# Binding a mixed nonpolar and basic site on a phage tail protein

The site on this phage tail protein poses two chemical problems at once. Its leucines and other nonpolar side chains offer surface to bury, but they lie among arginines and lysines, whose charges are costly to remove from water without a partner. A 63-residue minibinder has to accommodate both. All structures and binding effects described here are predicted by computation, and none is measured in a laboratory.

Target sequence: MTERTLADADPVSELLAWLQQSTGVADALGGPGRVSGIPEAPWPHLVVTHGPGGDLRDLTWATSPEVTLELHGDPGGWPGRAELRRILLLCATAAKKVVEAPHVPGLPVISGIAPSGTLIWSPLVDGQPRWILTLAVTIHP

Starting binder: SNLYYLVTSNEWYAFESIEKMEEFEKRLREKYPEYFPDGDFDDNIPDKKIEKLYKEFIKELEQ

Computed backbone of the complex, before any changes:
């Protein structure tokens, strides 16, 4: 009845929950409530989404699904590009530590996380600052 | 201990503090300025160069 499958191991949901409870992330961003699946004020705001290729759970567990971290600055252009990059590195530090999280019965376990490229400066069309980092995640139901 | 990580294309580099991570980035910029054309860290620095400087940096901290 409550059997877990590969489709139940969503790396975005797990990493999002981990980053949302991280005091290091909240401190780096300047306050709580700045981590979610969509970009929104207050800024800076960390967005956690599936990486390029979308939700790969339907394909194979062994392909290490990717999760994208997008850090948005204020549409007015602050903090500066270098400072925004350092904030994303602090968020990535928190993401790396997810492998040290205590196992919770009934929830998936992230056992590995690795960079899939370096940080990429990719501002929005309207000029809103944004840095992007993609991470390859090893996750088990 | 609380570790902080500098990210490259394939590697994590651990530091005991944010200040040490930032100090190491400054050394990278000073030693390999050709890889920081707009003042930002450039992913094109060969991992062997980063690792060599990292090992030297860590040795200095152990004194």
């Amino acid at each position: 009845m409550t059997e877990r499958t590969l489709a139940d191991a969503d790396p975005v949901s797990e990493l999002l929950a981990w980053l949302q409870q991280s005091t290091g992330v909240a401190d780096a961003l300047g306050g709580p409530g700045r981590v979610s699946g969509i970009p929104e004020a207050p800024w800076p705001h960390l967005v956690v989404t599936h990486g390029p290729g979308g939700d790969l759970r339907d394909l194979t567990w062994a392909t290490s699904p990717e999760v994208t971290l997008e850090l948005h600055g204020d549409p007015g252009g602050w903090p500066g590009r270098a400072e925004l990059r350092r904030i994303l590195l602090l968020c990535a530090t928190a993401a790396k530590k997810v492998v040290e999280a205590p196992h919770v019965p009934g929830l998936p376990v992230i056992s590995g996380i690795a960079p899939s490229g370096t940080l990429i400066w990719s501002p929005l069309v309207d000029g809103q600052p944004r840095w992007i980092l993609t991470l390859a995640v090893t996750i088990h139901p | 201990s609380n570790l902080y990580y500098l990210v490259t294309s394939n590697e994590w580099y651990a530091f005991e503090s944010i200040e040490k991570m930032e100090e190491f980035e400054k050394r990278l910029r000073e030693k390999y300025p050709e890889y920081f054309p707009d003042g930002d860290f450039d992913d094109n620095i060969p991992d062997k160069k980063i690792e060599k400087l990292y090992k030297e940096f860590i040795k200095e901290l152990e004194q």

Each round applies substitutions to the working design, the best so far, and is compared with it. All substitutions are in the binder, and residues numbered above 63 belong to the target.

## The binder's strands and the nonpolar surface

Round 1 combines V7N and W12D, which are predicted to destabilize the complex severely. V7, on the binder's first strand, sits against target L89, P115, L119 and L133. W12, on the second, covers A92, K96, I113, A114, P115 and L135 and hydrogen-bonds to the I113 backbone. The variant has no reliable pose, probably because polar groups suit these surfaces poorly, though the two effects cannot be separated.

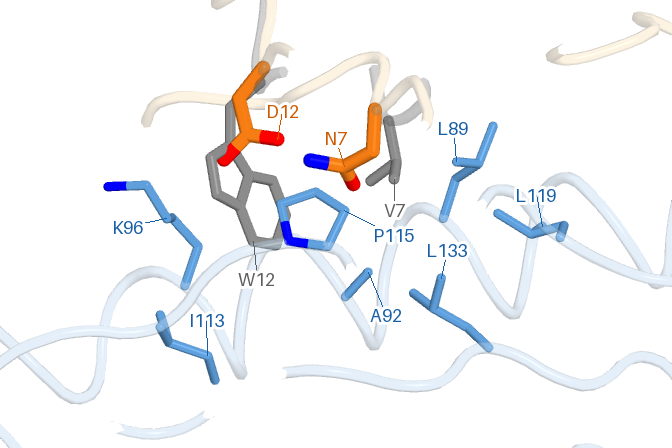
V7N and W12D overlaid on the earlier pose near L89, I113, P115 and L133, with old side chains gray, new ones orange and target residues blue. Throughout, dashed lines are the polar contacts of just the one model drawn; the description keeps to bonds found in a majority of the models.

With I18Y in round 2, the binder is predicted to bind worse. I18, in the first helix, rests on target L90. The tyrosine variant cannot be placed with confidence, and its larger ring may not fit that space.

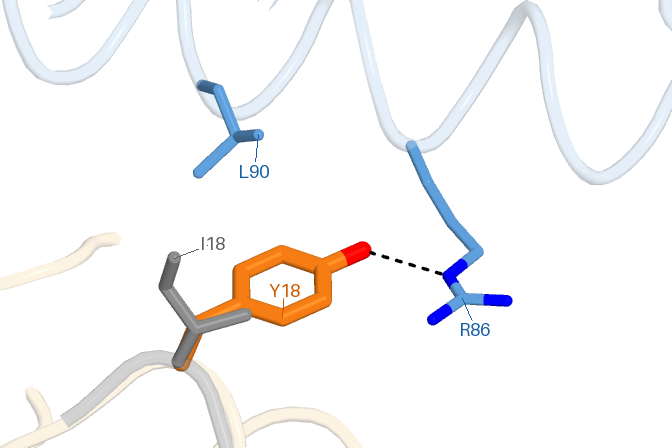
I18Y beside target R86 and L90.

Round 3, L3Y with W12Q, is predicted to bind far worse. L3 hydrogen-bonds to target K97 through its backbone, which tyrosine could in principle do too. Glutamine lacks the broad ring of W12, a plausible cause, but the pose is uncertain and neither substitution is isolated.

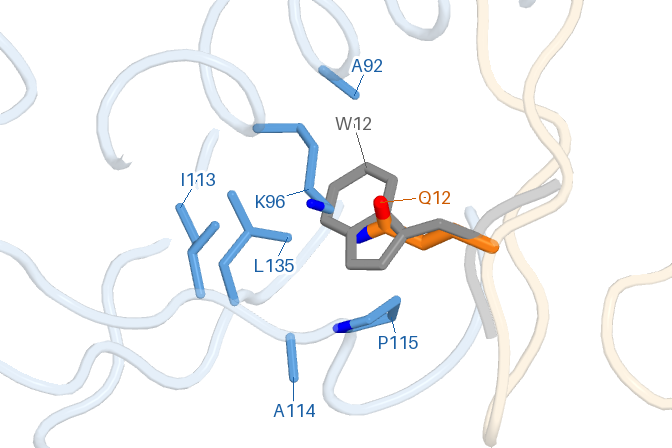
W12Q overlaid on the earlier pose, with target A92, K96, I113, P115 and L135.

L6I, in round 4, is predicted to destabilize the complex. L6, on the first strand, only grazes target R85 and L89, and the isomer yields no dependable pose. Such light contacts do not explain the loss.

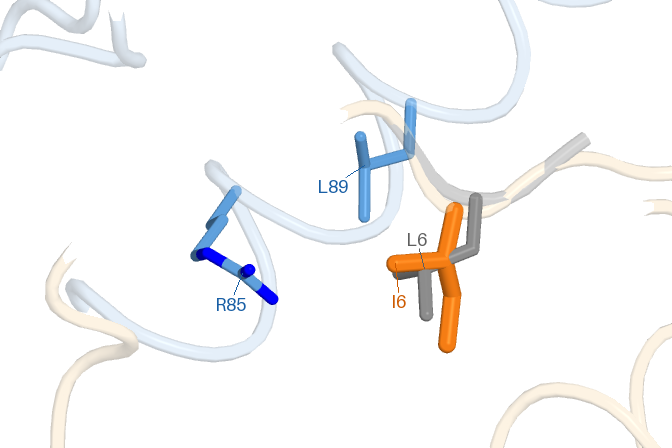
L6I near target R85 and L89.

## Loops and acidic side chains

Round 5 pairs S9A with E25M and is predicted to bind worse. S9, in the turn between the strands, lies against target G117 and shares a backbone hydrogen bond with it, while E25 in the first helix forms a salt bridge with R85. The new pose is unresolved, but methionine cannot supply that charge pair.

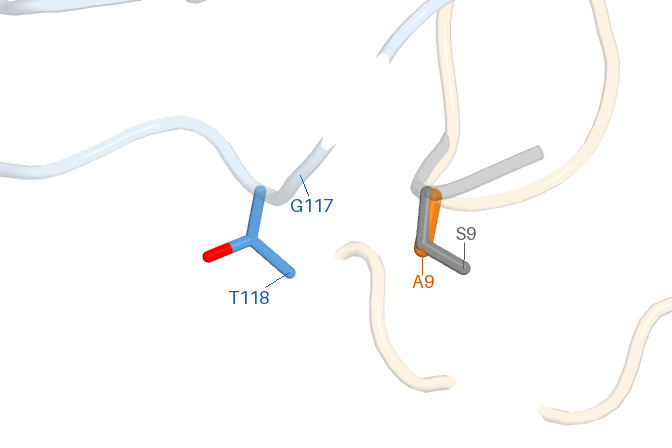
S9A beside target G117 and T118.

Y4H and E22Q, in round 6, are predicted to destabilize the complex greatly. Y4 on the first strand leans on target L90, and E22 in the first helix pairs with R86. Histidine is more polar than tyrosine and glutamine is uncharged, so either could explain why no clear pose emerges.

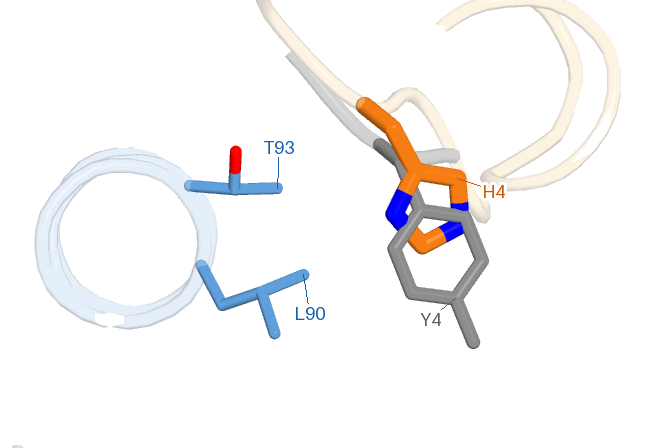
Y4H near target L90 and T93.

In round 7, S9L and N10D give a variant predicted to bind worse. Both lie in the turn, where S9 meets target G117 and N10 just brushes P115. Added bulk or charge may disturb this backbone approach, although no trustworthy pose is available to show it.

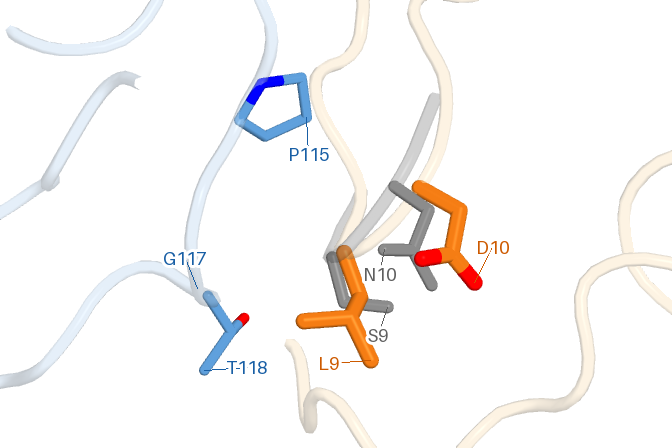
S9L and N10D with target P115, G117 and T118.

Round 8 introduces E11I and D40W, and the predicted effect is destabilizing. E11, on the second strand, hardly reaches target P115. Loop residue D40 contacts R81 and W131 and forms a salt bridge with R81. Tryptophan replaces that charge with bulk, a possible cause, but the variant's placement is uncertain.

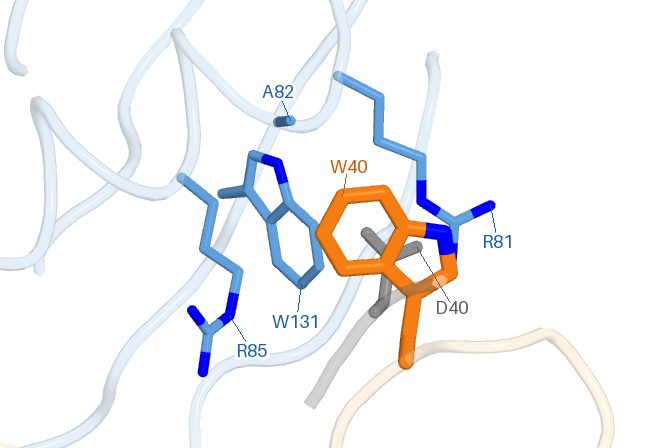
D40W among target R81, A82, R85 and W131.

E22D with D43E, in round 9, is predicted to bind much worse. Both keep their charge, but the partner of target R86 becomes shorter and the loop residue against T118 longer. No convincing pose results, and the starting binder remains the working design.

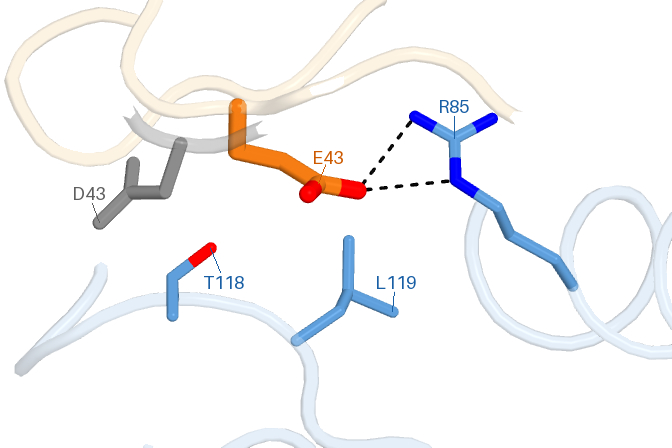
D43E near target R85, T118 and L119.

## The loop facing R85

F41Y, in round 10, is predicted to stabilize the complex. F41 lies against target R85, and tyrosine keeps that contact while adding A82, although S9 no longer rests on G117. An aromatic ring can lie along an arginine side chain, and the hydroxyl may suit these partly polar surroundings. Y41 enters the working design.

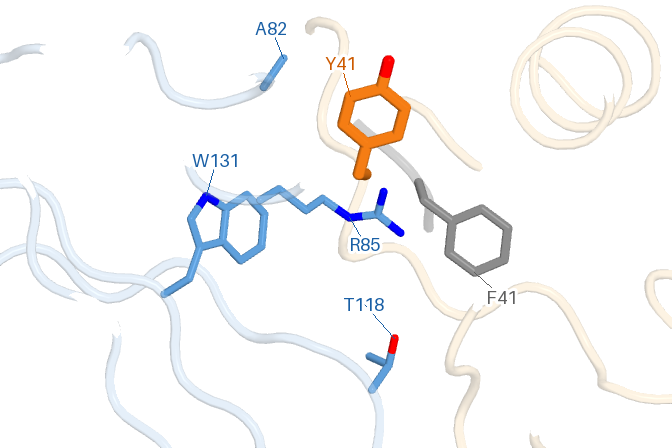
F41Y with target A82, R85, T118 and W131.

Round 11 adds T8V and D42P and is predicted to bind better. Position 8 gives up its faint contacts with target P115, G117 and T118, position 42 goes from no steady contact to skimming T118, and D40 stops packing against R81. These changes do not explain the gain. Valine may favor the strand and proline may stiffen the loop, and both are carried forward.

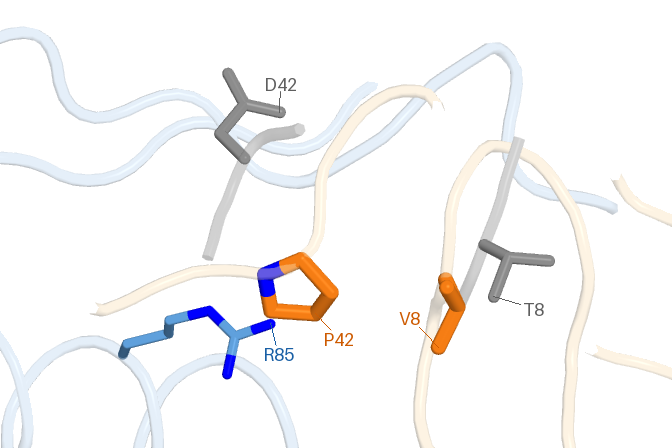
D42P and T8V with target R85, the earlier binder overlaid on the new pose.

## The first helix and the hairpin turn

A large predicted destabilization follows E25K in round 12. The glutamate forms a salt bridge with target R85, whereas the lysine variant has no reliable pose. Losing the bridge and bringing two positive charges together is the likely reason, and this single substitution isolates the importance of position 25.

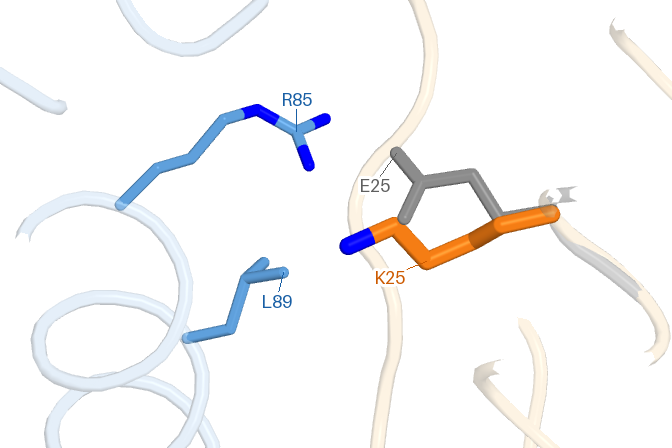
E25K overlaid on the earlier pose, beside target R85 and L89.

Round 13, E22K with E25N, is predicted to bind far worse. It removes the acidic partners of both target R86 and R85 and puts a positive charge in place of one. The pose becomes uncertain, consistent with these bridges helping to position the helix.

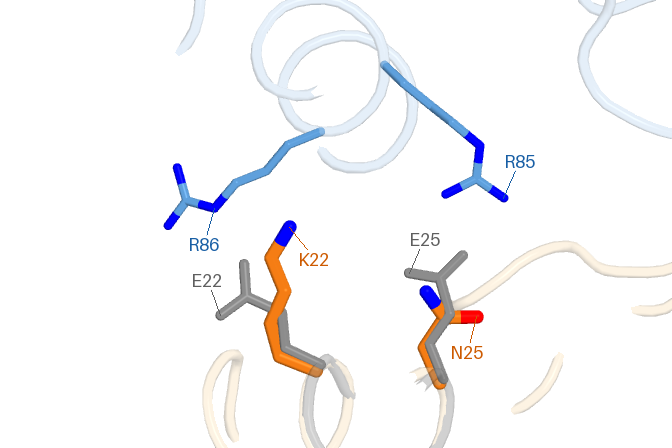
E22K and E25N overlaid on the earlier pose, with target R85 and R86.

Y4I and N10G, in round 14, are predicted to stabilize the complex. Isoleucine keeps the contact with target L90. N10 by now rests against G117, and glycine instead makes a backbone-to-backbone hydrogen bond with it. In the helix, I18 gains contact with R86 and M21 with L89. A more flexible turn or a smaller residue at position 4 may let the binder settle closer; both substitutions are kept.

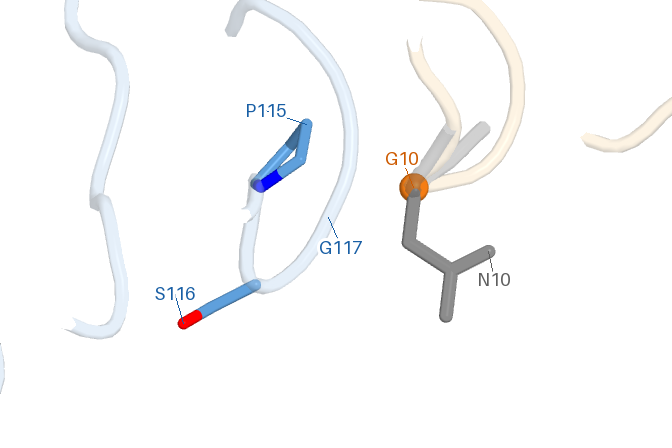
N10G beside target P115, S116 and G117.

Round 15 combines K20D and D43E, and the result is predicted to bind better. Position 20, in the helix, has no lasting target contact before or after, and position 43 only brushes T118 in either form. The contacts offer no explanation, though a more negative binder may suit this basic site. Both join the working design, so D43E, part of the loss in round 9, is acceptable in this setting.

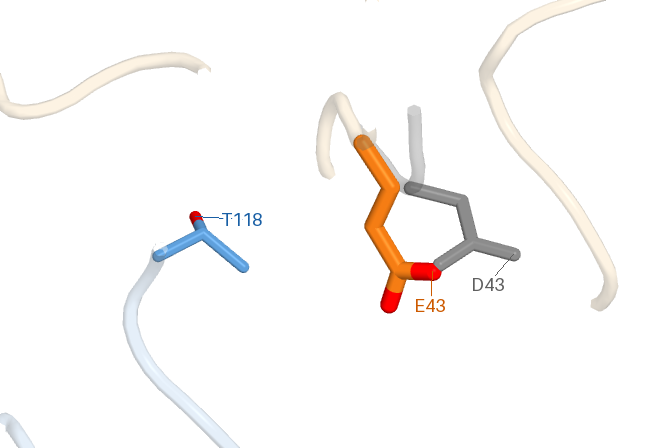
D43E near target T118.

## Contacts around L89 and R86

In round 16, N2D and V7S are predicted to destabilize the complex sharply. Position 2 stays in marginal contact with target K97. Serine at position 7 retains P115 but loses L89, L119 and L133, while the G10 hydrogen bond to G117 and the packing of W12 on I113 also disappear. This points to the smaller, polar serine as the likelier cause, although it is not tested alone.

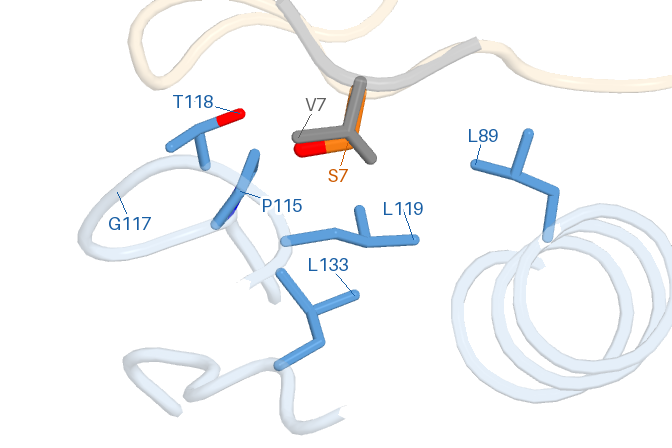
V7S among target L89, P115, L119 and L133.

E22D alone, in round 17, is predicted to bind worse. The salt bridge with target R86 survives, and the S1 backbone gains a hydrogen bond to E100. However, Y41 loses the contacts it has by now formed with R81 and W131. The shorter side chain may hold its bridge only by shifting the binder.

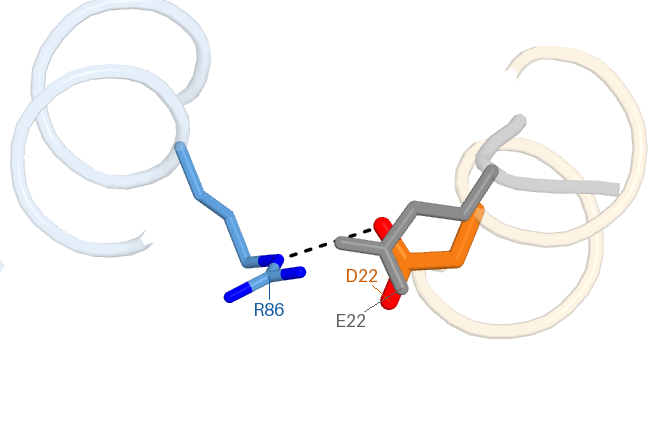
E22D beside target R86.

Round 18 brings M21P and E43Q, which are predicted to bind far worse. M21 lies on target L89 from within the first helix, while E43 scarcely contacts T118. No pose is well defined. Proline lacks a backbone NH and tends to break helices, making it the likelier cause, though the lost charge may contribute.

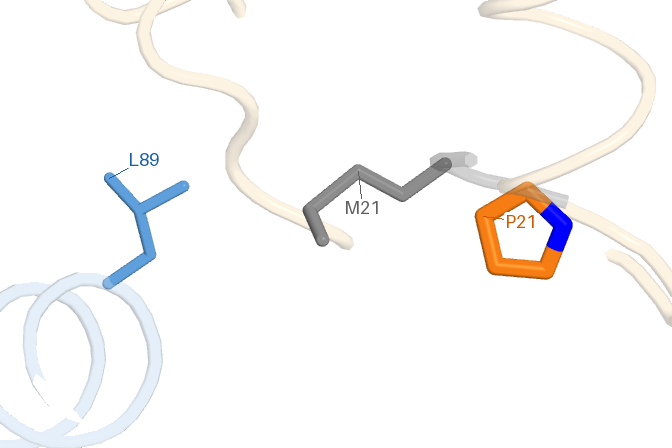
M21P near target L89.

## What the site asks of a binder

The best design overall comes from round 15 and carries Y4I, T8V, N10G, K20D, F41Y, D42P and D43E. It is predicted to bind far better than the starting binder, with a confidently modelled interface.

Final binder: SNLIYLVVSGEWYAFESIEDMEEFEKRLREKYPEYFPDGDYPENIPDKKIEKLYKEFIKELEQ

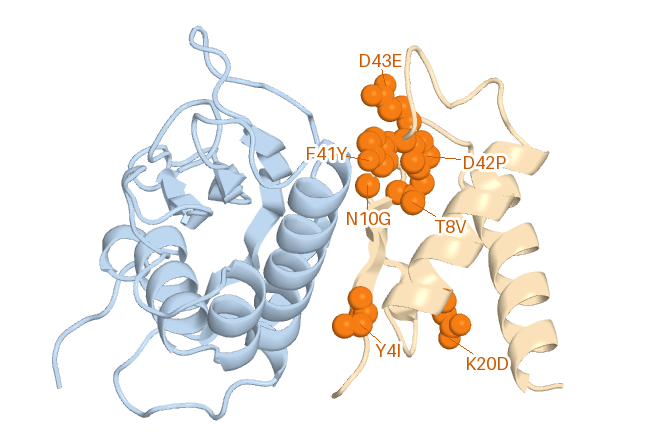
The final complex, with the target pale blue, the binder pale orange and side chains that differ from the start as orange spheres.

The predictions favor a nonpolar center: valine at binder position 7 against target L89, P115, L119 and L133, and tryptophan at 12 across A92, K96, I113 to P115 and L135. Around it, I4 and I18 cover L90, L6 and M21 meet L89, and Y5 lies on T93 and K96. Backbone hydrogen bonds run from S1 and L3 to K97, from Y5 to T93, and from G10 to G117.

At the arginines, the predictions favor glutamate at binder positions 22 and 25, paired with R86 and R85, and tyrosine at 41 against R81, R85 and W131. They disfavor lysine at 25, the shorter aspartate at 22, tyrosine at 18 and isoleucine at 6. Polar residues at 7 or 12, replacements for S9 and proline at 21 also appear best avoided, although that evidence comes only from paired substitutions.